# Two helices on a marsupial interleukin-1: side chains at a designed interface

## The target surface

The target is interleukin-1 from Metatheria, the marsupial lineage, a member of a well-known family of inflammatory cytokines. The chain considered here reads: FMIKISFMVPQEKEIHDIHQYVWVLQGSMLVAVPNDETVKAVTLEEAPCRDDNLENGKGIPIYIGIKGRDICLACEMSGKAAVLQLLNKKIWDLYQSKEAQLPFVFYRNYTGSTHTLESAACPGWFICTSREQNQPVKMTQNLGKHNTAFYLN

The binder is a 78-residue miniprotein, two helices joined by a glycine-rich loop. Its starting sequence reads: PSYEELLREYRIANRLKAYVEQEIRQFYEQGGNKDGGSPASEKKLKKYQEQYPELQELMKILEEMIERFERKEREEQQ

Backbone model:
Amino acid sequence: FMIKISFMVPQEKEIHDIHQYVWVLQGSMLVAVPNDETVKAVTLEEAPCRDDNLENGKGIPIYIGIKGRDICLACEMSGKAAVLQLLNKKIWDLYQSKEAQLPFVFYRNYTGSTHTLESAACPGWFICTSREQNQPVKMTQNLGKHNTAFYLN
Amino acid sequence: PSYEELLREYRIANRLKAYVEQEIRQFYEQGGNKDGGSPASEKKLKKYQEQYPELQELMKILEEMIERFERKEREEQQ
Repeated sequence: FMIKISFMVPQEKEIHDIHQYVWVLQGSMLVAVPNDETVKAVTLEEAPCRDDNLENGKGIPIYIGIKGRDICLACEMSGKAAVLQLLNKKIWDLYQSKEAQLPFVFYRNYTGSTHTLESAACPGWFICTSREQNQPVKMTQNLGKHNTAFYLN
Repeated sequence: PSYEELLREYRIANRLKAYVEQEIRQFYEQGGNKDGGSPASEKKLKKYQEQYPELQELMKILEEMIERFERKEREEQQ
């Protein structure tokens, strides 16, 4: 009785922020950079998290991977700050799990034409980019200081 | 399948249905089809539109199976 929807999962998404920066992979980090014809922007993979015990009202729970790599985004507390991690993980393995792999879960919330991405493991912490170019993609709990709004196409 | 497995499959299908609904809504709210959209965007939308009724049908099947288990349980309690 399993749904055969593999052609919809994972869904490929292109991401940029309100400053039109795209994401590139530099070593083990994502960096937000101005887009031009020399930039090799990553394509994200998105899959819904199937765990039915997750908090309602925070958006759609998803897993986020990087196309062409066995890498997924994760978030865990390190001391008093949440740290965005790129971990060796196949997004399909996360999707197939009926229980949430919580460090890999983000709530995607749609507001107008942009989305926010809140960590499920670190409530109140959102994926963010700086106004300054060529800065790492990070986590923030200060929504007024950093950009947390993204276009996902 | 067990009763608990059916309940879980139903709730999973419902979450996927909500996910597909939001993807379709985002396509239209971003005006992606004003100029016919790009071939890639239209292909994505078509896939979602094809999947949605399949999810609805699966949910109906699961509802019937769940109801049968619940009815059998009530009859055994009498």

The site combines several kinds of surface. One strand carries Gln11, Glu12, Lys13 and Glu14, so opposite charges sit side by side. Neighbouring strands offer Pro48, Ile60 and Ile62, with Glu46, Arg108, Tyr110 and His115 close by. Loops add the charged run Arg50, Asp51 and Asp52, the pair Lys98 and Glu99, and greasy residues such as Phe1, Ile3, Ile5 and Phe7. The structures and the binding outcomes below are all computed estimates, and none has been measured.

The starting design has no reliably placed pose on this surface, so its contacts cannot be read. It serves as the first running best.

## The first helix

The first variant carries E23M, in the second half of helix 1. Seemingly, its predicted affinity for the target, compared with that of the running best, is lower. The change swaps an acid for a neutral, greasy side chain. Neither pose is settled enough to show what residue 23 touches, so the lost charge is only a possible cause. The start stays the running best.

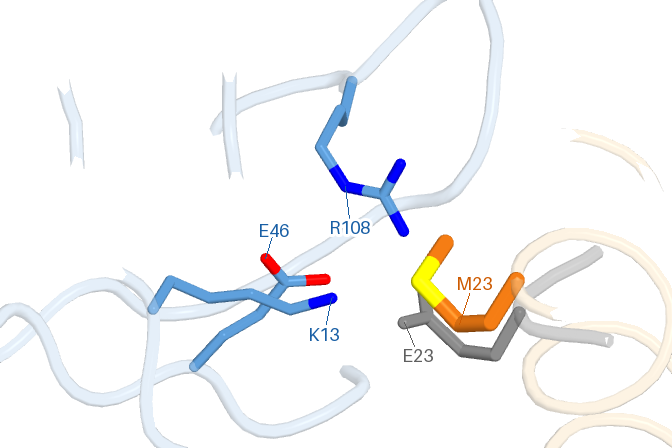
Close-up of E23M, with the old side chain in gray, the new one in orange, and target residues Lys13, Glu46 and Arg108 in blue. Throughout, dashed lines are the polar contacts of just the one model drawn; some don't hold up in repeat predictions, and the text doesn't count them.

It is through R8D + L55V that the binder is next modified, and its predicted affinity falls. Position 8 lies near the start of helix 1, where a positive side chain becomes a negative one; position 55 is in helix 2, where Leu loses a little bulk. The charge reversal is the more drastic change, but the two are made together and the contacts are unresolved, so neither can be blamed alone. The start is kept.

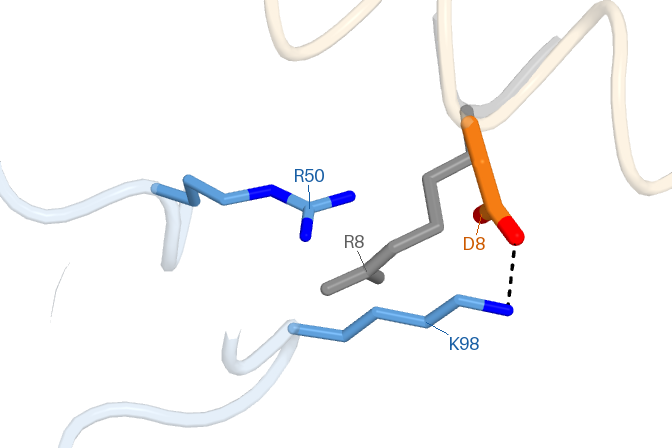
Close-up of R8D, with the old binder laid onto the new pose and target residues Arg50 and Lys98 drawn.

When Q26R is applied, late in helix 1, contact with the target is predicted to weaken. A neutral amide gives way to a longer, positively charged side chain. The placement is again too uncertain to say what either residue meets, and the result goes unexplained for now. The start remains the running best.

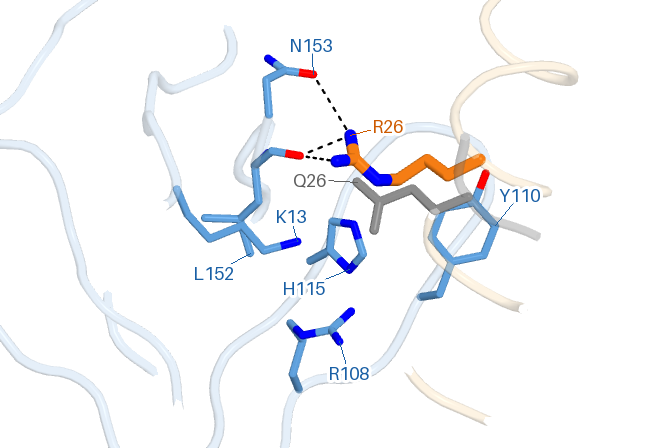
Close-up of Q26R, with target residues Lys13, Arg108, Tyr110, His115, Leu152 and Asn153 drawn.

Our model suggests that R8Q + R11V hinders recognition of the target. Both positions lie in the first half of helix 1, and both lose a positive charge, one to a polar amide and the other to a small greasy side chain. With acidic residues in the target's loops, that loss may matter, although no contact can be read to confirm it. Neither change is retained.

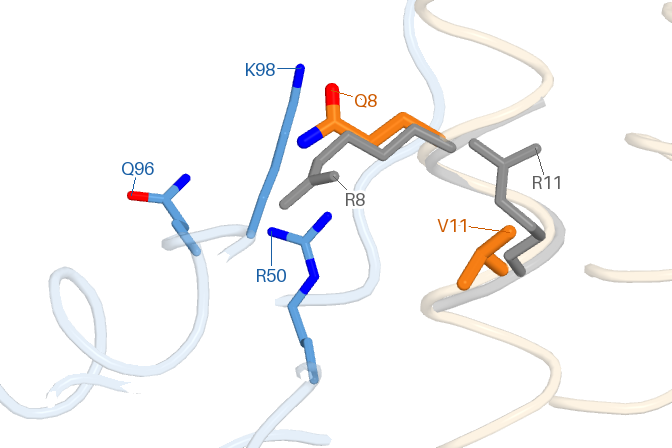
Close-up of R8Q + R11V, with the old binder laid onto the new pose and target residues Arg50, Gln96 and Lys98 drawn.

The next variant combines L16A in helix 1 with K47R and L58D in helix 2. Seemingly, its predicted affinity for the target, compared with that of the running best, is lower. Two of the changes remove greasy surface, one by shrinking it and one by replacing it with an acid, whereas K47R keeps its charge. Loss of nonpolar surface is a plausible cause, but the three effects cannot be separated. The start carries on unchanged.

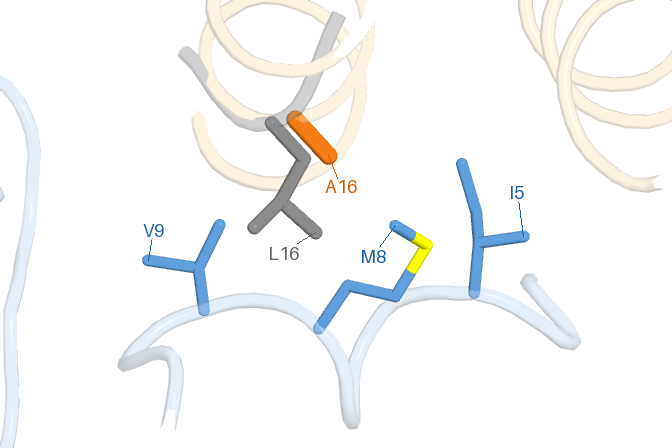
Close-up of L16A, with the old binder laid onto the new pose and target residues Ile5, Met8 and Val9 drawn.

It is through Y19F that the binder is modified next, in the middle of helix 1, and its predicted affinity falls. The change removes a single hydroxyl group and leaves the aromatic ring. The hydroxyl may therefore be useful, but no settled contact shows how. Tyr19 stays in place.

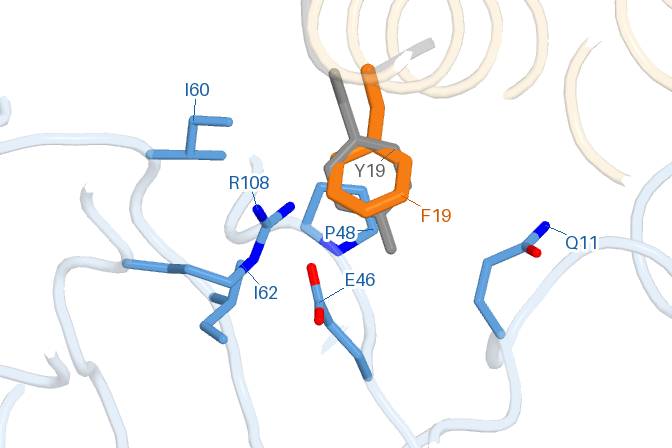
Close-up of Y19F, with target residues Gln11, Glu46, Pro48, Ile60, Ile62 and Arg108 drawn.

When R11K is applied, contact with the target is predicted to weaken. The positive charge survives, so charge alone does not account for the result. Arg has a larger head group with more hydrogen-bonding capacity than Lys, which may be what is missed, though the unresolved pose cannot show it. Arg11 is kept, and the start is still the running best.

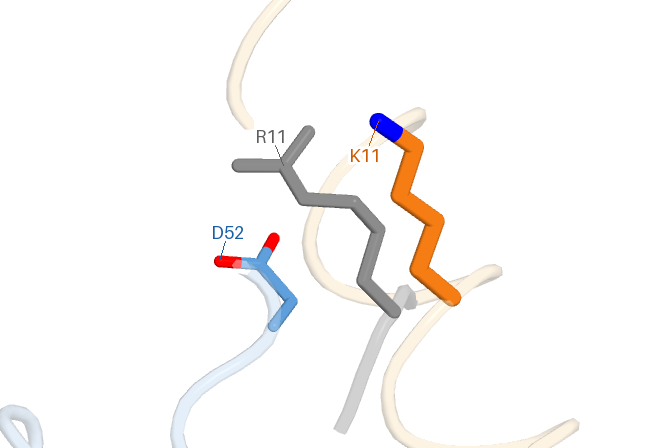
Close-up of R11K, with target residue Asp52 drawn.

## The second helix along the Gln11–Lys13 strand

Our model suggests that K44R, early in helix 2, enhances recognition of the target. The complex now has a well-defined pose. Arg44 lies against Gln11 and Lys13, and its side chain hydrogen-bonds to the backbone of Glu12. Its charge also sits close to that of Lys13, a likely cost. The greater hydrogen-bonding capacity of Arg may outweigh this, but Lys44 has no readable contacts for comparison. K44R is carried forward.

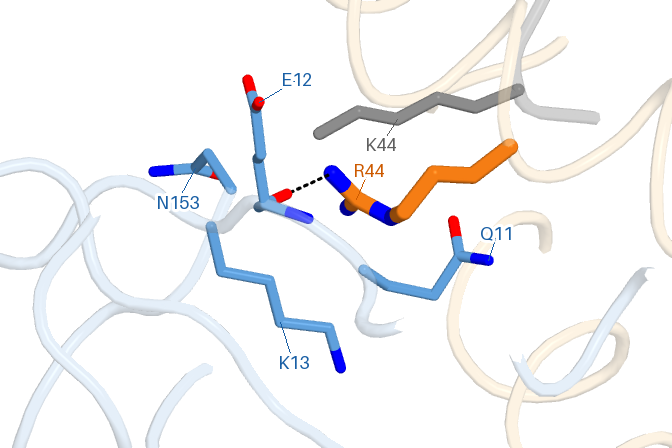
Close-up of K44R, with target residues Gln11, Glu12, Lys13 and Asn153 drawn.

The next variant adds K47W, one helical turn further along. Seemingly, its predicted affinity for the target, compared with that of the running best, is higher. Lys47 makes only slight contact with Phe7 and Gln11, whereas Trp47 rests firmly against Val9 and Gln11. A broad aromatic side chain probably suits this partly greasy patch better than a charged one. K47W joins K44R in the running best.

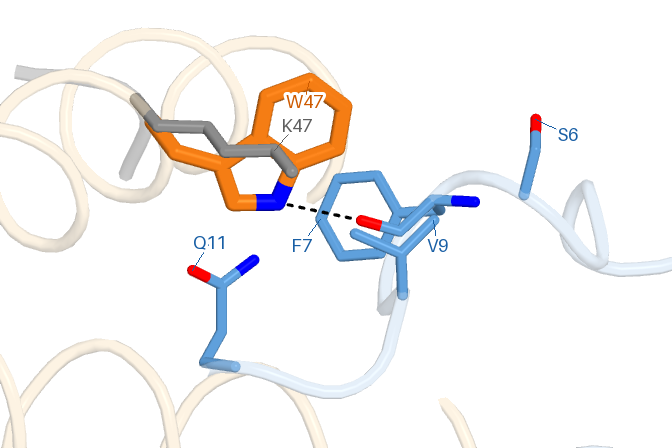
Close-up of K47W, with target residues Ser6, Phe7, Val9 and Gln11 drawn.

## The Arg50–Asp52 loop and the facing strands

It is through I12Q, in the first half of helix 1, that the binder is modified, and its predicted affinity rises. Ile12 touches Ile3, Asp52 and Lys98, two of them charged. Gln12 gives up Ile3 but gains Arg50, and its side chain hydrogen-bonds to Asp52 and to the backbone of Arg50 and Lys98. A polar side chain likely fits this polar corner better. Elsewhere, Gln26 loses a hydrogen bond to Arg108 and Tyr48 loses contact with Met8, yet the balance is favorable. I12Q is carried forward.

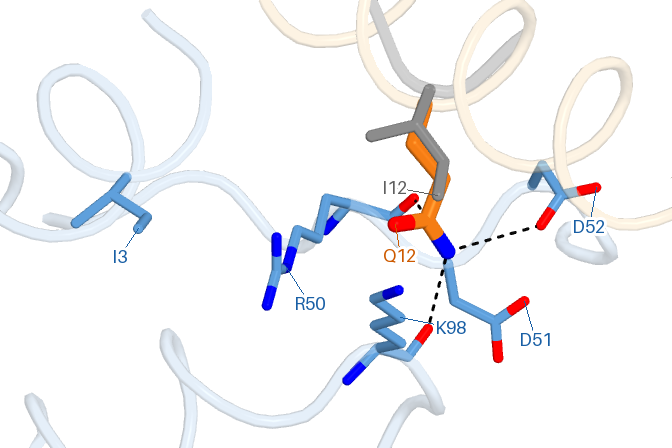
Close-up of I12Q, with target residues Ile3, Arg50, Asp51, Asp52 and Lys98 drawn.

When A18N + E23A + Y48M is applied, contact with the target is predicted to weaken greatly. Ala18 has only a faint contact with Ile60, which Asn18 lacks. Glu23 forms salt bridges with Lys13 and Arg108, despite the nearby acid of Glu46; Ala23 makes no steady contact at all. Met48 keeps Gln11 and adds Met8. The lost salt bridges are the likeliest reason, and they fit the earlier result for E23M, but the combination does not prove it. All three changes are dropped.

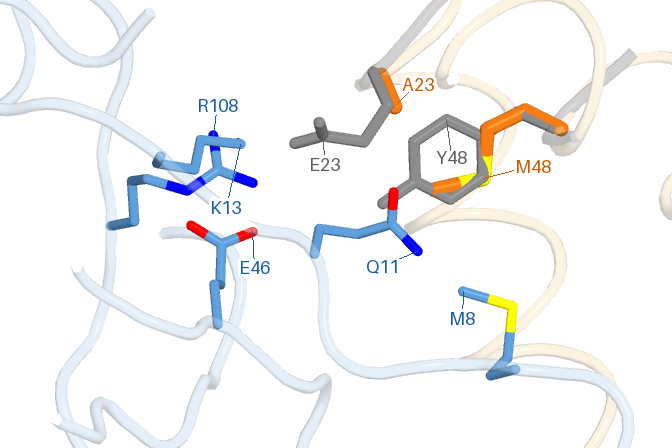
Close-up of E23A + Y48M, with target residues Met8, Gln11, Lys13, Glu46 and Arg108 drawn.

Our model suggests that E9M + R44Q severely hinders recognition of the target. In the running best, Glu9 touches Met2 and forms a salt bridge with Lys98, while Arg44 holds the Gln11–Lys13 strand. The variant has no dependable pose, so its new contacts cannot be read. Each change removes a charge that has a role at the interface, which may explain the loss, but the two are not tested apart. Glu9 and Arg44 both stay.

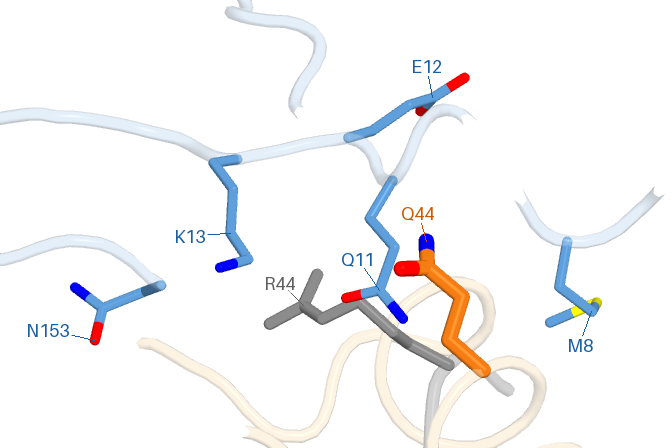
Close-up of R44Q, with target residues Met8, Gln11, Glu12, Lys13 and Asn153 drawn.

## The Tyr110 edge and its surroundings

The next variant combines Q26I in helix 1 with A40K and Y48N in helix 2. Seemingly, its predicted affinity for the target, compared with that of the running best, is higher. Ile26 keeps the contact with Tyr110 but gives up His115, including a hydrogen bond. Lys40 gains salt bridges with Glu12 and Glu14, where Ala40 has no steady contact, and Asn48 replaces Tyr48's contact with Gln11 by a hydrogen bond. The new opposite-charge pairs are a reasonable explanation, though credit cannot be divided. Leu6 and Leu62 also reach Phe1, while Gln12 loses its hydrogen bond to Asp52. All three changes are carried forward.

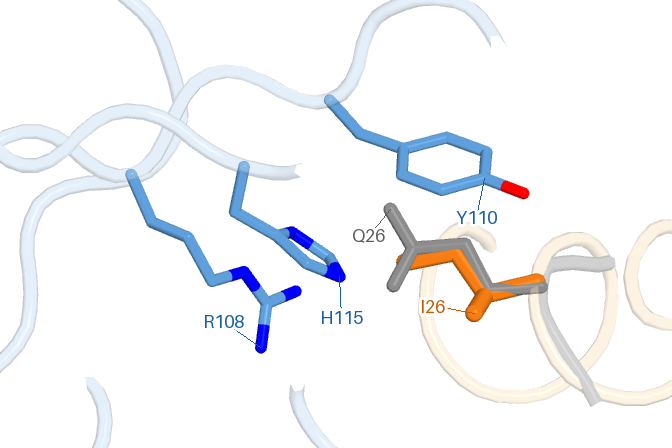
Close-up of Q26I, with target residues Arg108, Tyr110 and His115 drawn.

It is through Q12E + L16Q + W47M that the binder is modified, and its predicted affinity falls steeply. Glu12 gains a salt bridge with Arg50 but loses the hydrogen bonds to the loop backbones. Gln16 trades Met8, Pro48 and Arg50 for Phe7, and Met47 trades Val9 for Met8. Around them, Glu9 loses its salt bridge with Lys98, and Arg15 exchanges a backbone hydrogen bond at Asp51 for a salt bridge with Asp52. The new acid near Asp52 may be unwelcome, but the three changes cannot be weighed separately. None is kept.

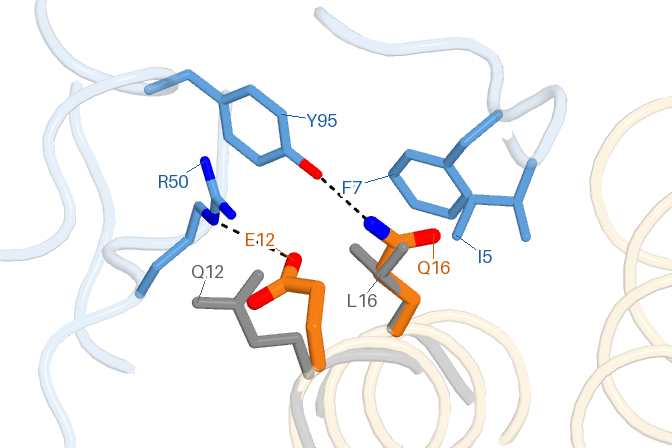
Close-up of Q12E + L16Q, with the old binder laid onto the new pose and target residues Ile5, Phe7, Arg50 and Tyr95 drawn.

When Q22E + I61E is applied, contact with the target is predicted to strengthen. Glu22, in helix 1, still touches Ile60 but loses Gln22's hydrogen bond to Arg108. Residue 61, in helix 2, has no steady target contact before or after. Gln12 regains its hydrogen bond to Asp52 and Glu29 meets Tyr110, while contacts from Arg15 to Asp52 and Leu62 to Phe1 disappear. These mixed shifts do not clearly explain the gain. Both changes are carried forward.

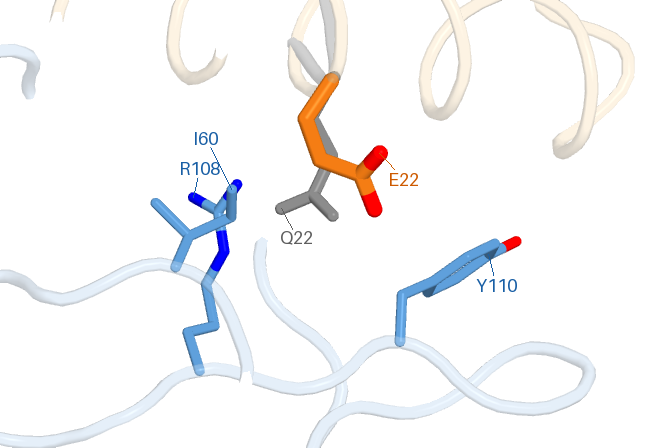
Close-up of Q22E, with target residues Ile60, Arg108 and Tyr110 drawn.

Our model suggests that E29D, near the end of helix 1, does not noticeably affect recognition of the target. Asp29 keeps the contact with Tyr110 and adds a hydrogen bond to it. At the same time, Leu16 and Leu58 lose Ile5, and Leu58 and Glu54 settle against Phe7. The gain and the losses may offset each other. Glu29 is retained, and the running best stands.

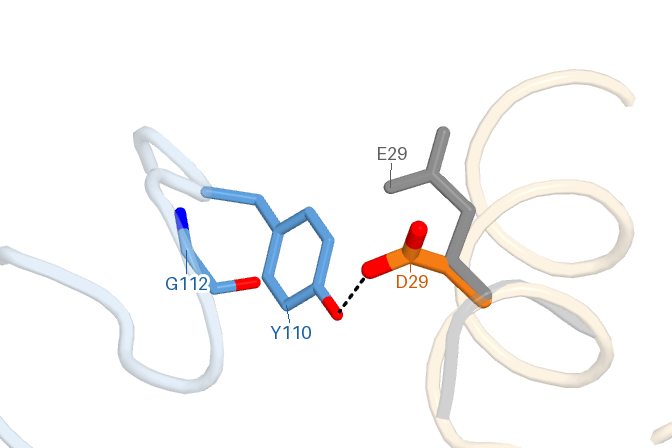
Close-up of E29D, with target residues Tyr110 and Gly112 drawn.

The overall best by prediction is therefore the variant carrying I12Q, Q22E, Q26I, A40K, K44R, K47W, Y48N and I61E. Its predicted affinity is far higher than that of the start, and its modelled pose is well defined. Its sequence reads: PSYEELLREYRQANRLKAYVEEEIRIFYEQGGNKDGGSPKSEKRLKWNQEQYPELQELMKELEEMIERFERKEREEQQ

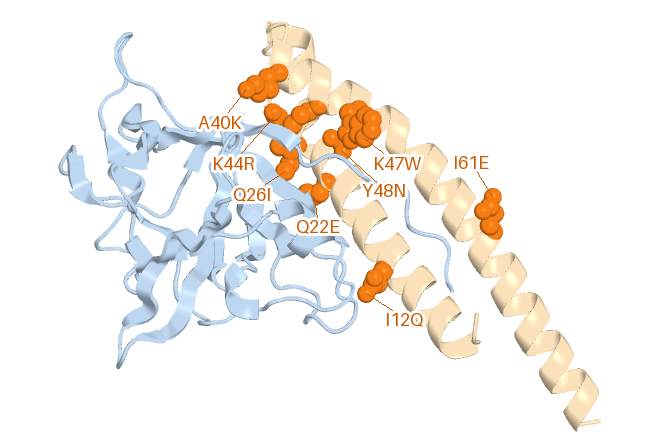
The whole final complex, with the target in pale blue, the binder in pale orange, and the side chains that differ from the start as orange spheres.

## What this surface asks of a binder

The predictions favor a binder that matches charge with charge and keeps its greasy side chains for the greasy patches. At the loops, Arg8 pairs with Asp52 and Glu99, Arg11 with Asp52, and Glu9 with Lys98. Arg11 is predicted to be better than Lys, so a positive charge alone is not enough there; the evidence for positions 8 and 9 comes only from combined changes. Position 12 favors neutral, polar Gln over Ile, while the case against Glu is confounded.

In the middle of helix 1, Tyr19 covers Glu46, Pro48, Ile60 and Ile62, and even losing its hydroxyl is unfavorable. Leu16 reaches Ile5, Pro48 and Arg50, and both variants that shrink it or make it polar do worse, though always with other changes. Glu23 is the clearest acidic position: it faces Lys13 and Arg108, and neutral replacements do worse both alone and in company. At position 26, Arg is unfavorable, perhaps because Arg108 is near, whereas Ile against Tyr110 belongs to a favorable combination.

On helix 2, position 44 favors Arg over Lys, and position 47 favors Trp over Lys beside Val9. Lys40 beside Glu12 and Glu14, and Asn48 beside Gln11, look suitable but are not tested alone. What to avoid, on these predictions, is stripping charge from residues that already have an opposite partner, or trimming the side chains that cover the central strands.